Client: How does a small helical binder cover exposed hydrophobic side chains while also satisfying the charged and polar groups around them? That is the problem at this largely helical site on a DUF86 domain-containing protein from Actinomycetota.

The target is: MVDTDRVRRLLVMLERYRDLLAEDAPDPFRRRHLVQTAAQICIDLANHVIAADGHRTPRDYGDAFRVLAEVGVLDDGLAGRMIALAGARNLIVHLYAEVDDELLARSIRDGGLDDLGAFAARIAALAA

The starting minibinder is: SNSGFENFKKSMAELFKRSAKNASREALEEALKDAESNLEVVVDEDTRRFFRAMIRILKEALAQ

Predicted structure:
């Protein structure tokens, strides 16, 4: 069973990071941090649910969202979009110096904030 | 379902294209490895097309 206190704390943090990402024009360094941290909270939540309910062990962060879809926590569409959103985090890691921060911010705002919200709602239902 | 995902795909494709142009071979190889790993676990066809497009961009950059 999930640790409901841990889940609620992580969801509160995720909501805070969603709100900060929705604000206009924070500096590029802060924006990269906000994206990276929001994505990491989602990965941590996914891994916690997987471990707590004894589902198959994912191979990596993308597979964690796949496992949540396999067990019915996420639909296939939302799982795919979460994998794409977490991939934006890894773009920052791999292509660091070449990342256009304004394009990154636009990409997250163009659908990422809504997907973070939808993911949070699905996880919250498990802790209720 | 998210009405903004089409815009996300466009913005991310542009970001990848600009970022890959001057990236080191090592950075491109790591990004490609990550994109290929994600494609292995994505079922949704729209998202699969997104990752295939990213992989194509990265492979073209590596071929230069």
């Amino acid at each position: 069973m999930v640790d409901t206190d841990r889940v609620r704390r992580l969801l509160v943090m995720l909501e805070r990071y969603r709100d900060l990402l929705a604000e206009d024009a924070p500096d590029p360094f802060r924006r990269r941090h906000l994206v990276q941290t929001a994505a990491q909270i989602c990965i941590d939540l996914a891994n916690h649910v997987i471990a707590a309910d004894g589902h198959r062990t994912p191979r990596d962060y993308g597979d964690a969202f796949r496992v949540l879809a396999e067990v019915g926590v996420l639909d296939d569409g939302l799982a795919g979009r979460m994998i794409a959103l977490a991939g934006a985090r890894n773009l920052i890691v791999h292509l660091y110096a070449e990342v256009d921060d304004e394009l990154l911010a636009r990409s997250i705002r163009d659908g990422g904030l809504d997907d973070l919200g939808a993911f949070a709602a699905r996880i919250a239902a498990l802790a209720a | 379902s998210n009405s903004g995902f089409e815009n996300f795909k466009k913005s991310m494709a542009e970001l990848f294209k600009r970022s890959a142009k001057n990236a080191s071979r090592e950075a491109l190889e790591e990004a490609l490895k990550d994109a290929e790993s994600n494609l292995e676990v994505v079922v949704d066809e729209d998202t699969r097309r997104f990752f295939r497009a990213m992989i194509r961009i990265l492979k073209e950059a590596l071929a230069q």

Consultant: Every structure and every effect on binding here is computed, with no experiment behind it. Mutations are always in the binder, and each design is compared with the template, the best design so far.

Client: What comes of Ser11 to Thr in helix 1, with Ala31 to Leu and Val41 to Ile in helix 2?

Consultant: They are predicted to destabilize the complex, so the template stays. Leu31 keeps alanine's partners. Thr11 gains target Leu103 but loses the hydrogen bond to Asp110. Ile41 reaches target Ile83, while binder Asp34 and Asn38 lose their hydrogen bonds to target Tyr61. The polar losses may outweigh the added packing.

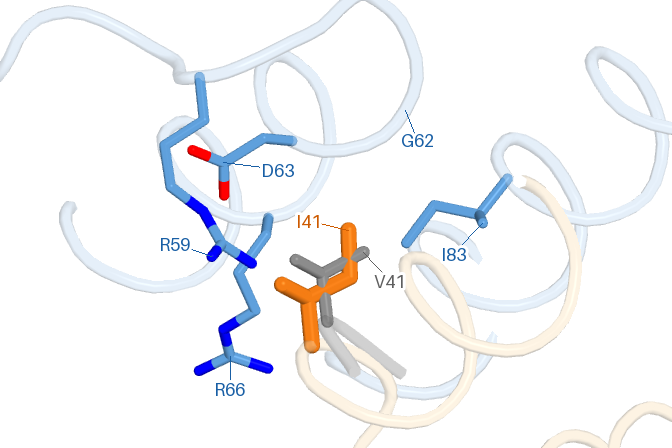
Val41 to Ile is shown near target Asp63, Arg66 and Ile83, with the old side chain gray, the new orange and target residues blue. Dashes in these pictures mark polar contacts in a single prediction; a bond that most other predictions lack is treated as absent in the text.

Client: And Asn7 to Arg and Ser19 to Ala in helix 1, with Glu30 to His in helix 2?

Consultant: This set is predicted to stabilize the complex and becomes the template. Arg7 adds a hydrogen bond to the backbone of target Asp110. Ala19 gives up one to the backbone of target Glu98 but still rests against that residue and Leu95. His30 stays against target His94. No single mutation can be credited.

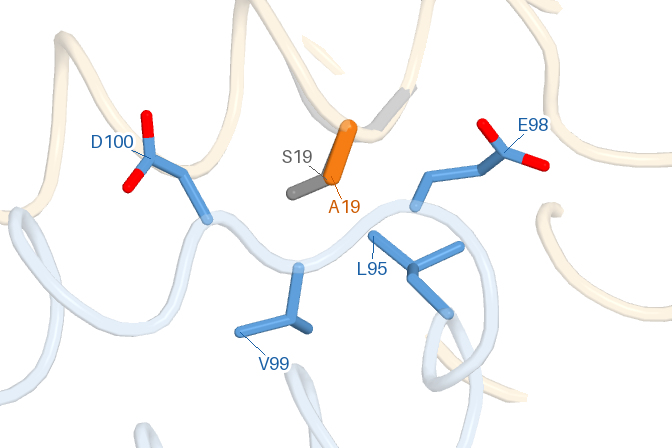
Ser19 to Ala is shown beside target Leu95 and Glu98.

Client: What about Glu14 to Val in helix 1, with Val41 to Phe?

Consultant: The pair is predicted to destabilize the complex and is dropped. Val14 only grazes target Leu103, which glutamate lay against. Phe41 leaves target Arg66 for the loop residues Arg59 and Asp60, perhaps because the ring cannot fit where valine sits.

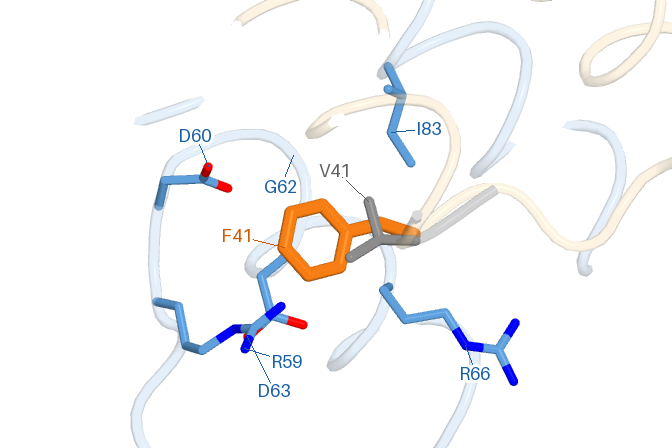
Val41 to Phe is shown with target Arg59, Asp60 and Arg66.

Client: Suppose helix 2 takes Ala35 to Phe and Asn38 to Asp?

Consultant: That is predicted to destabilize the complex greatly, and neither is kept. Position 35 trades target Leu91 for Gly87. Asp38 retains the hydrogen bond to target Tyr61, but binder Asp34 loses its own and gains one to target His94. Crowding by the ring or repulsion between the aspartates could be responsible.

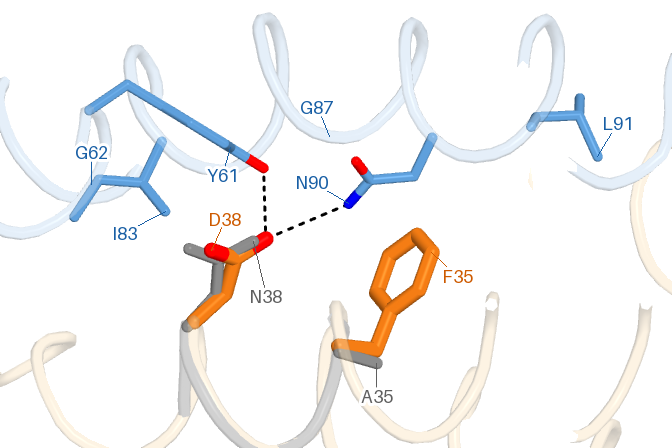
Asn38 to Asp and Ala35 to Phe are shown with target Tyr61, Gly87 and Leu91.

Client: How does Ala31 to Leu fare with Thr47 to Val in helix 3?

Consultant: Together they are predicted to stabilize the complex, and both enter the template. Alanine touches only target His94, whereas leucine also spans Asn90 and Leu95. Val47 stays against target Gly80, with a methyl replacing a hydroxyl. Better nonpolar coverage is plausible, though binder Arg7 also gains a salt bridge to target Asp110.

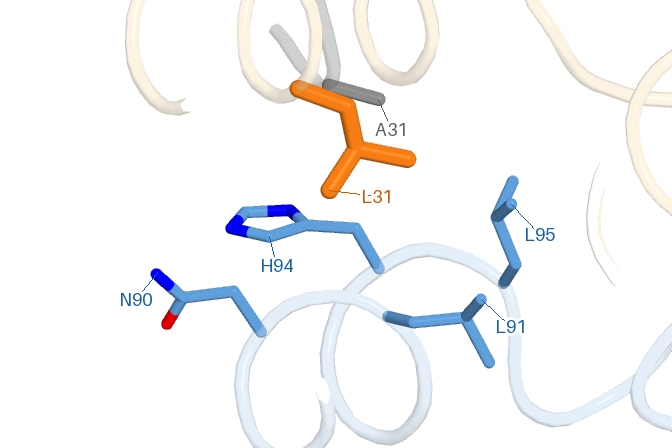
Ala31 to Leu is shown with target Asn90, His94 and Leu95.

Client: What of Phe8 to Trp and Arg18 to Pro in helix 1, with Asp34 to Glu in helix 2?

Consultant: Predicted stability is about unchanged, so the template stands. Trp8 adds target Ala88, and Glu34 preserves the hydrogen bonds to target Tyr61 and Asn90. Pro18 forfeits the salt bridge to target Asp100. Gains and losses may cancel.

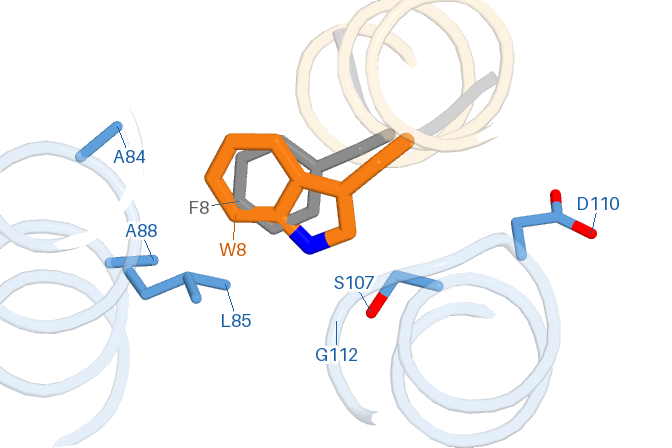
Phe8 to Trp is shown with target Ala84, Leu85, Ala88 and Ser107.

Client: And Ser11 to Thr alone?

Consultant: It is predicted to leave the complex about as stable, and serine stays. Threonine keeps target Ser107 and adds Leu103 and Arg106, but the extra contact brings no evident benefit.

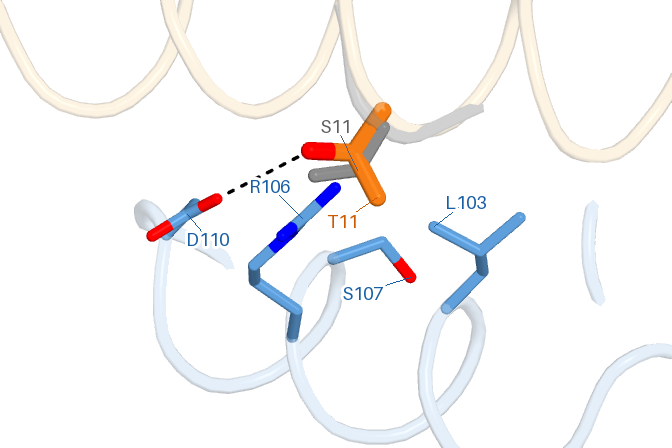
Ser11 to Thr is shown with target Leu103, Arg106 and Ser107.

Client: What if Ser11 to Thr comes with Glu14 to Pro and Phe16 to Leu, all in helix 1?

Consultant: These are predicted to destabilize the complex severely and are discarded. The binder cannot be placed reliably, so the fate of their contacts with target Ser107, Leu103 and Leu91 is unknown. Proline may disrupt the helix, or leucine may cover less than the ring does.

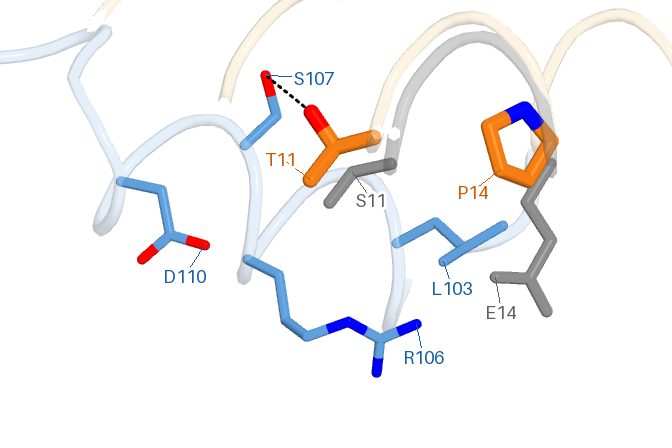
Ser11 to Thr and Glu14 to Pro are shown with target Leu103 and Ser107.

Client: How about Val41 to Phe with Phe51 to Leu in helix 3?

Consultant: A large destabilization is predicted, so neither carries forward. Phe41 again reaches target Arg59 and Asp60, while Leu51 loses the ring's hold on target Ile83 and Ala84. Leucine may be too short there, although its effect is not isolated.

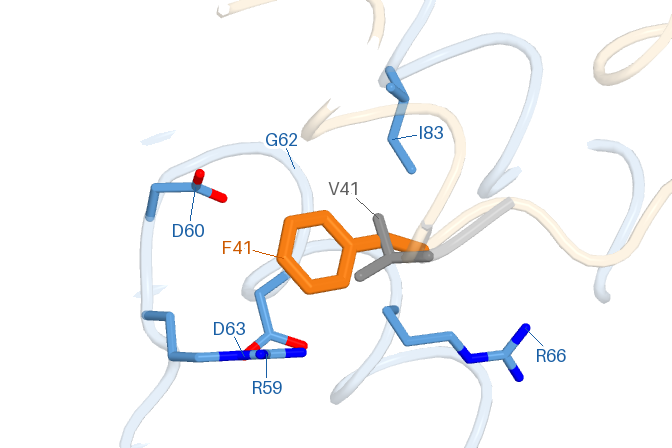
Val41 to Phe is shown near target Arg59, Asp60 and Asp63.

Client: What does Leu15 to Val do in helix 1?

Consultant: It is predicted to stabilize the complex and joins the template. Valine keeps target Leu103 and Leu104 while releasing Leu91, Val99 and Asp100. Binder Met12 now reaches target Leu91 and Leu104, and binder Leu31 also meets Leu91. The smaller residue seems to let its neighbors settle onto this hydrophobic patch.

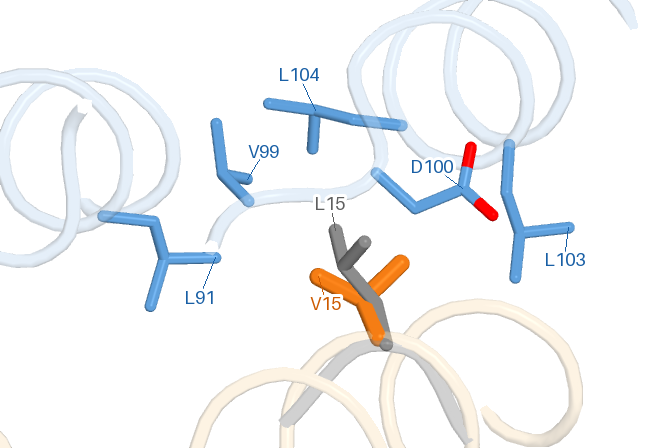
Leu15 to Val is shown with target Leu91, Leu103 and Leu104.

Client: And Glu14 to Leu with Phe51 to Trp?

Consultant: They are predicted to destabilize the complex and are left out. Leu14 still touches target Leu103, and Trp51 adds target Gly87 to Ile83 and Ala84. Binder Met12 loses target Leu91, however, so the added bulk may shift the fit.

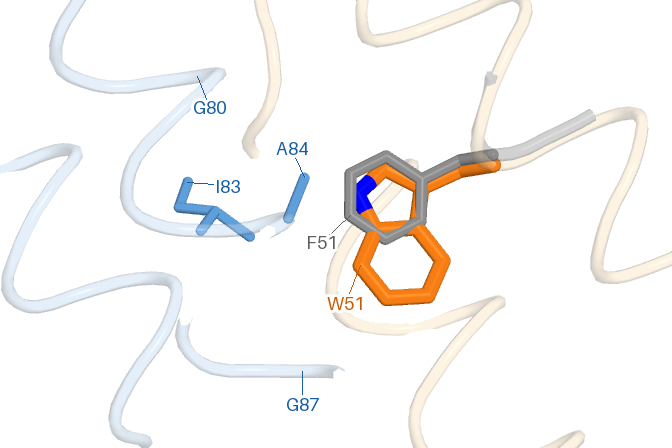
Phe51 to Trp is shown with target Ile83, Ala84 and Gly87.

Client: What follows from Val15 to Trp, Arg18 to Asn and Asp34 to Ser?

Consultant: The trio is predicted to destabilize the complex sharply, with no trustworthy arrangement, and the template holds. It puts a large ring where valine meets the target leucines, removes the charge paired with target Asp100, and shortens the partner of target Tyr61 and Asn90. Any of these could matter.

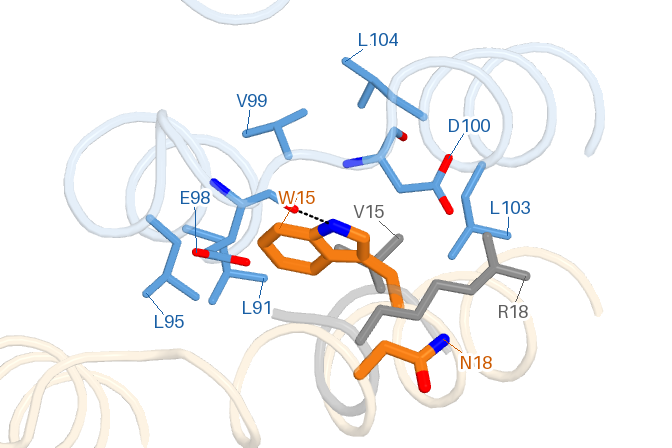
Val15 to Trp and Arg18 to Asn are shown with target Asp100, Leu103 and Leu104.

Client: What about Phe5 to Leu, early in helix 1?

Consultant: This alone is predicted to destabilize the complex greatly, so phenylalanine stays. Its ring lies against target Arg81, and an aromatic face may suit arginine better than leucine does. The variant's placement is too uncertain to confirm that.

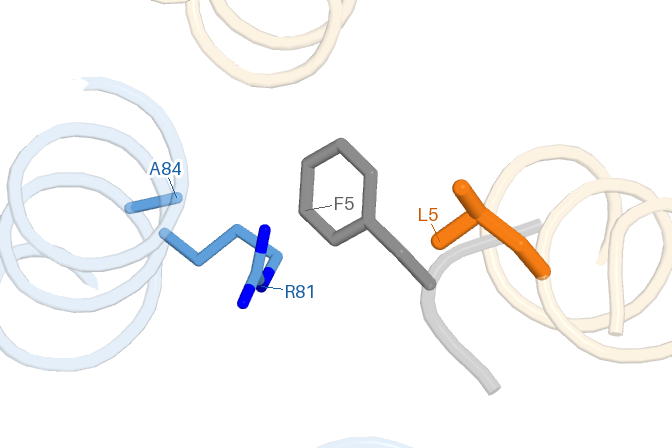
Phe5 to Leu is laid onto the template's pose beside target Arg81 and Ala84.

Client: And Val41 to Ile by itself?

Consultant: It is predicted to destabilize the complex, and valine remains. Isoleucine keeps target Asp63 and Arg66 and adds Ile83, but binder Asp34 loses its hydrogen bond to target Tyr61, and binder Leu31 loses target Asn90. One extra carbon may nudge helix 2 out of place.

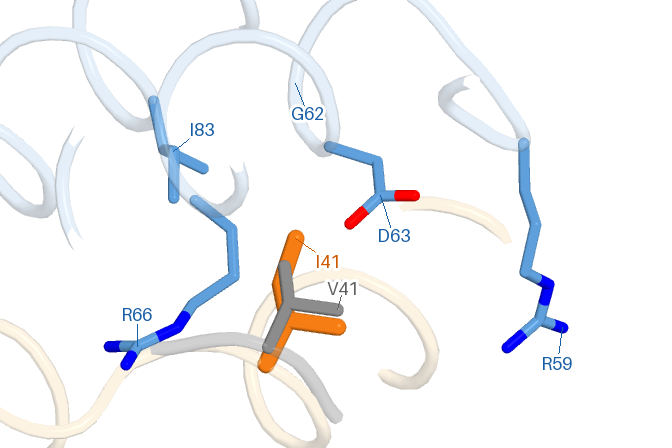
Val41 to Ile is shown with target Asp63, Arg66 and Ile83.

Client: Suppose Val41 to Ile is paired with Ala27 to Ser, also in helix 2?

Consultant: This design is also predicted to destabilize the complex and is set aside. Ser27 turns a glancing contact into a hydrogen bond to the backbone of target His94. Yet Ile41 again reaches target Ile83, and the bond between binder Asp34 and target Tyr61 again disappears.

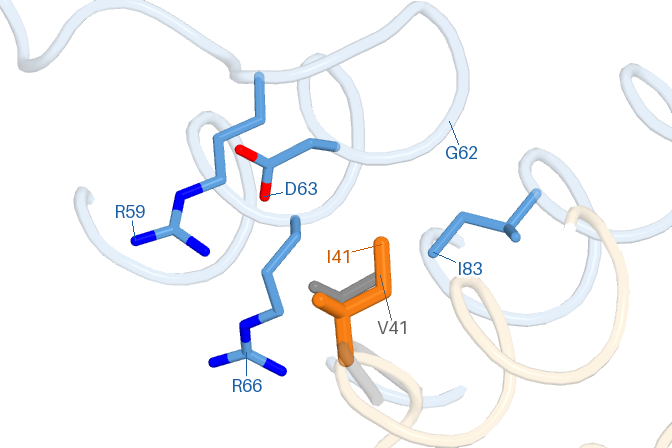
Val41 to Ile is shown near target Gly62, Arg66 and Ile83.

Client: How do Glu14 to His and Val15 to Phe fare?

Consultant: They are predicted to destabilize the complex strongly, and neither is adopted. His14 keeps target Leu103, but Phe15 leaves target Leu103 and Leu104 for Leu91, Leu95, Glu98 and Val99. Binder Met12 also loses target Leu104. The ring probably cannot fit valine's space.

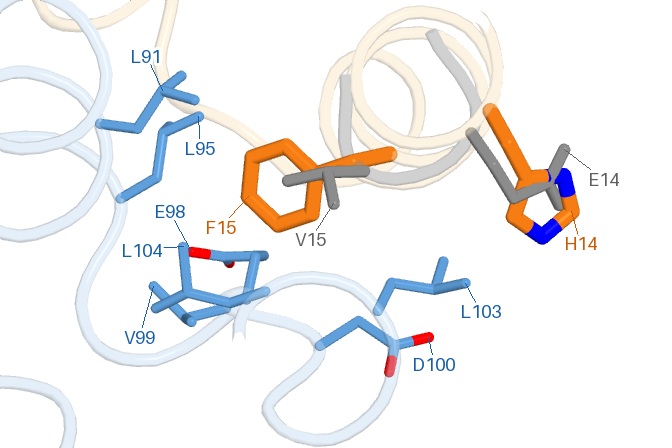
Val15 to Phe and Glu14 to His are shown with target Leu91, Leu95, Leu103 and Leu104.

Client: What about Arg7 to Asn, Leu31 to Ala and Asn38 to Met?

Consultant: A large destabilization is predicted, leaving the template intact. Asn7 loses the hydrogen bond to the backbone of target Asp110, and Ala31 retains only target Leu95. Met38 touches target Tyr61, Gly62 and Ile83 but lacks asparagine's hydrogen bond to the tyrosine. The losses cannot be separated.

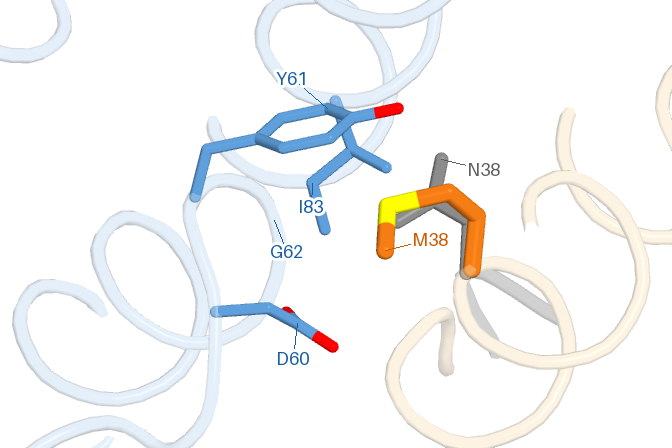
Asn38 to Met is shown with target Tyr61, Gly62 and Ile83.

Client: And Ala23 to Val, in the loop after helix 1?

Consultant: It is predicted to destabilize the complex severely, with no dependable binding geometry, so alanine stays. Ala23 only brushes target Leu95 and Glu98, and those contacts do not explain the result. A branched side chain might strain the turn.

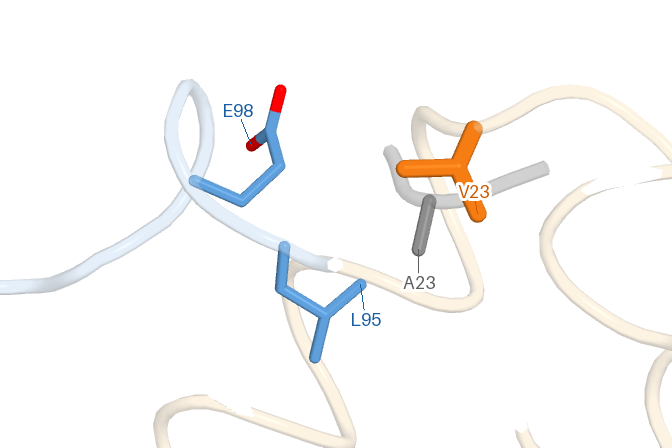
Ala23 to Val is shown with target Leu95 and Glu98.

Client: What does Met12 to Asp do in helix 1?

Consultant: It is predicted to destabilize the complex greatly and is not kept. Methionine lies against target Leu91, Leu104 and Ser107, while the variant has no reliable placement. Burying a short, charged side chain among leucines is probably costly.

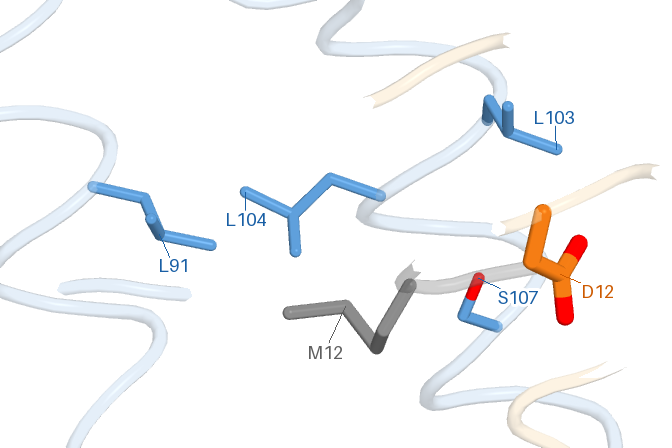
Met12 to Asp is laid onto the template's pose beside target Leu91, Leu104 and Ser107.

Client: Which design comes out best overall?

Consultant: The one carrying Asn7 to Arg, Leu15 to Val, Ser19 to Ala, Glu30 to His, Ala31 to Leu and Thr47 to Val. It is predicted to form a far more stable complex than the starting design, with a confidently modelled interface.

Its sequence is: SNSGFERFKKSMAEVFKRAAKNASREALEHLLKDAESNLEVVVDEDVRRFFRAMIRILKEALAQ

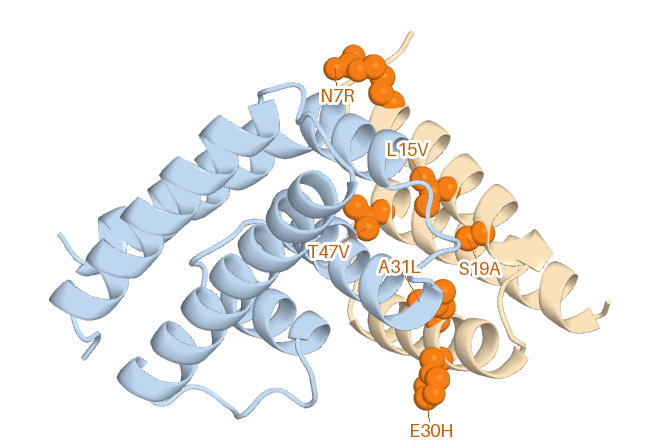
The final complex shows the target in pale blue and the binder in pale orange, with side chains that differ from the start as orange spheres.

Client: So what does this target want from a binder?

Consultant: The predictions favor nonpolar side chains of closely matched size. On the target's leucine patch, that means flexible Met12, compact Val15 and Leu31, though the benefit of Leu31 is seen only alongside Val47. They favor an aromatic ring at binder position 5 against target Arg81, and retain Phe8 and Phe51 around target Ala84.

Around that core, the favored design pairs binder Asp34 and Asn38 with target Tyr61, and binder Arg7 with target Asp110. Binder Arg18 meets target Asp100, although one design loses that salt bridge with little net change.

The predictions disfavor a negative charge at binder position 12, valine in place of Ala23, and isoleucine or phenylalanine in place of Val41. Designs with large rings at 15 or 35 also fare poorly, though each carries other mutations. Added contact seems most useful when it preserves the hydrogen bonds to target Tyr61 and the fit against the leucines.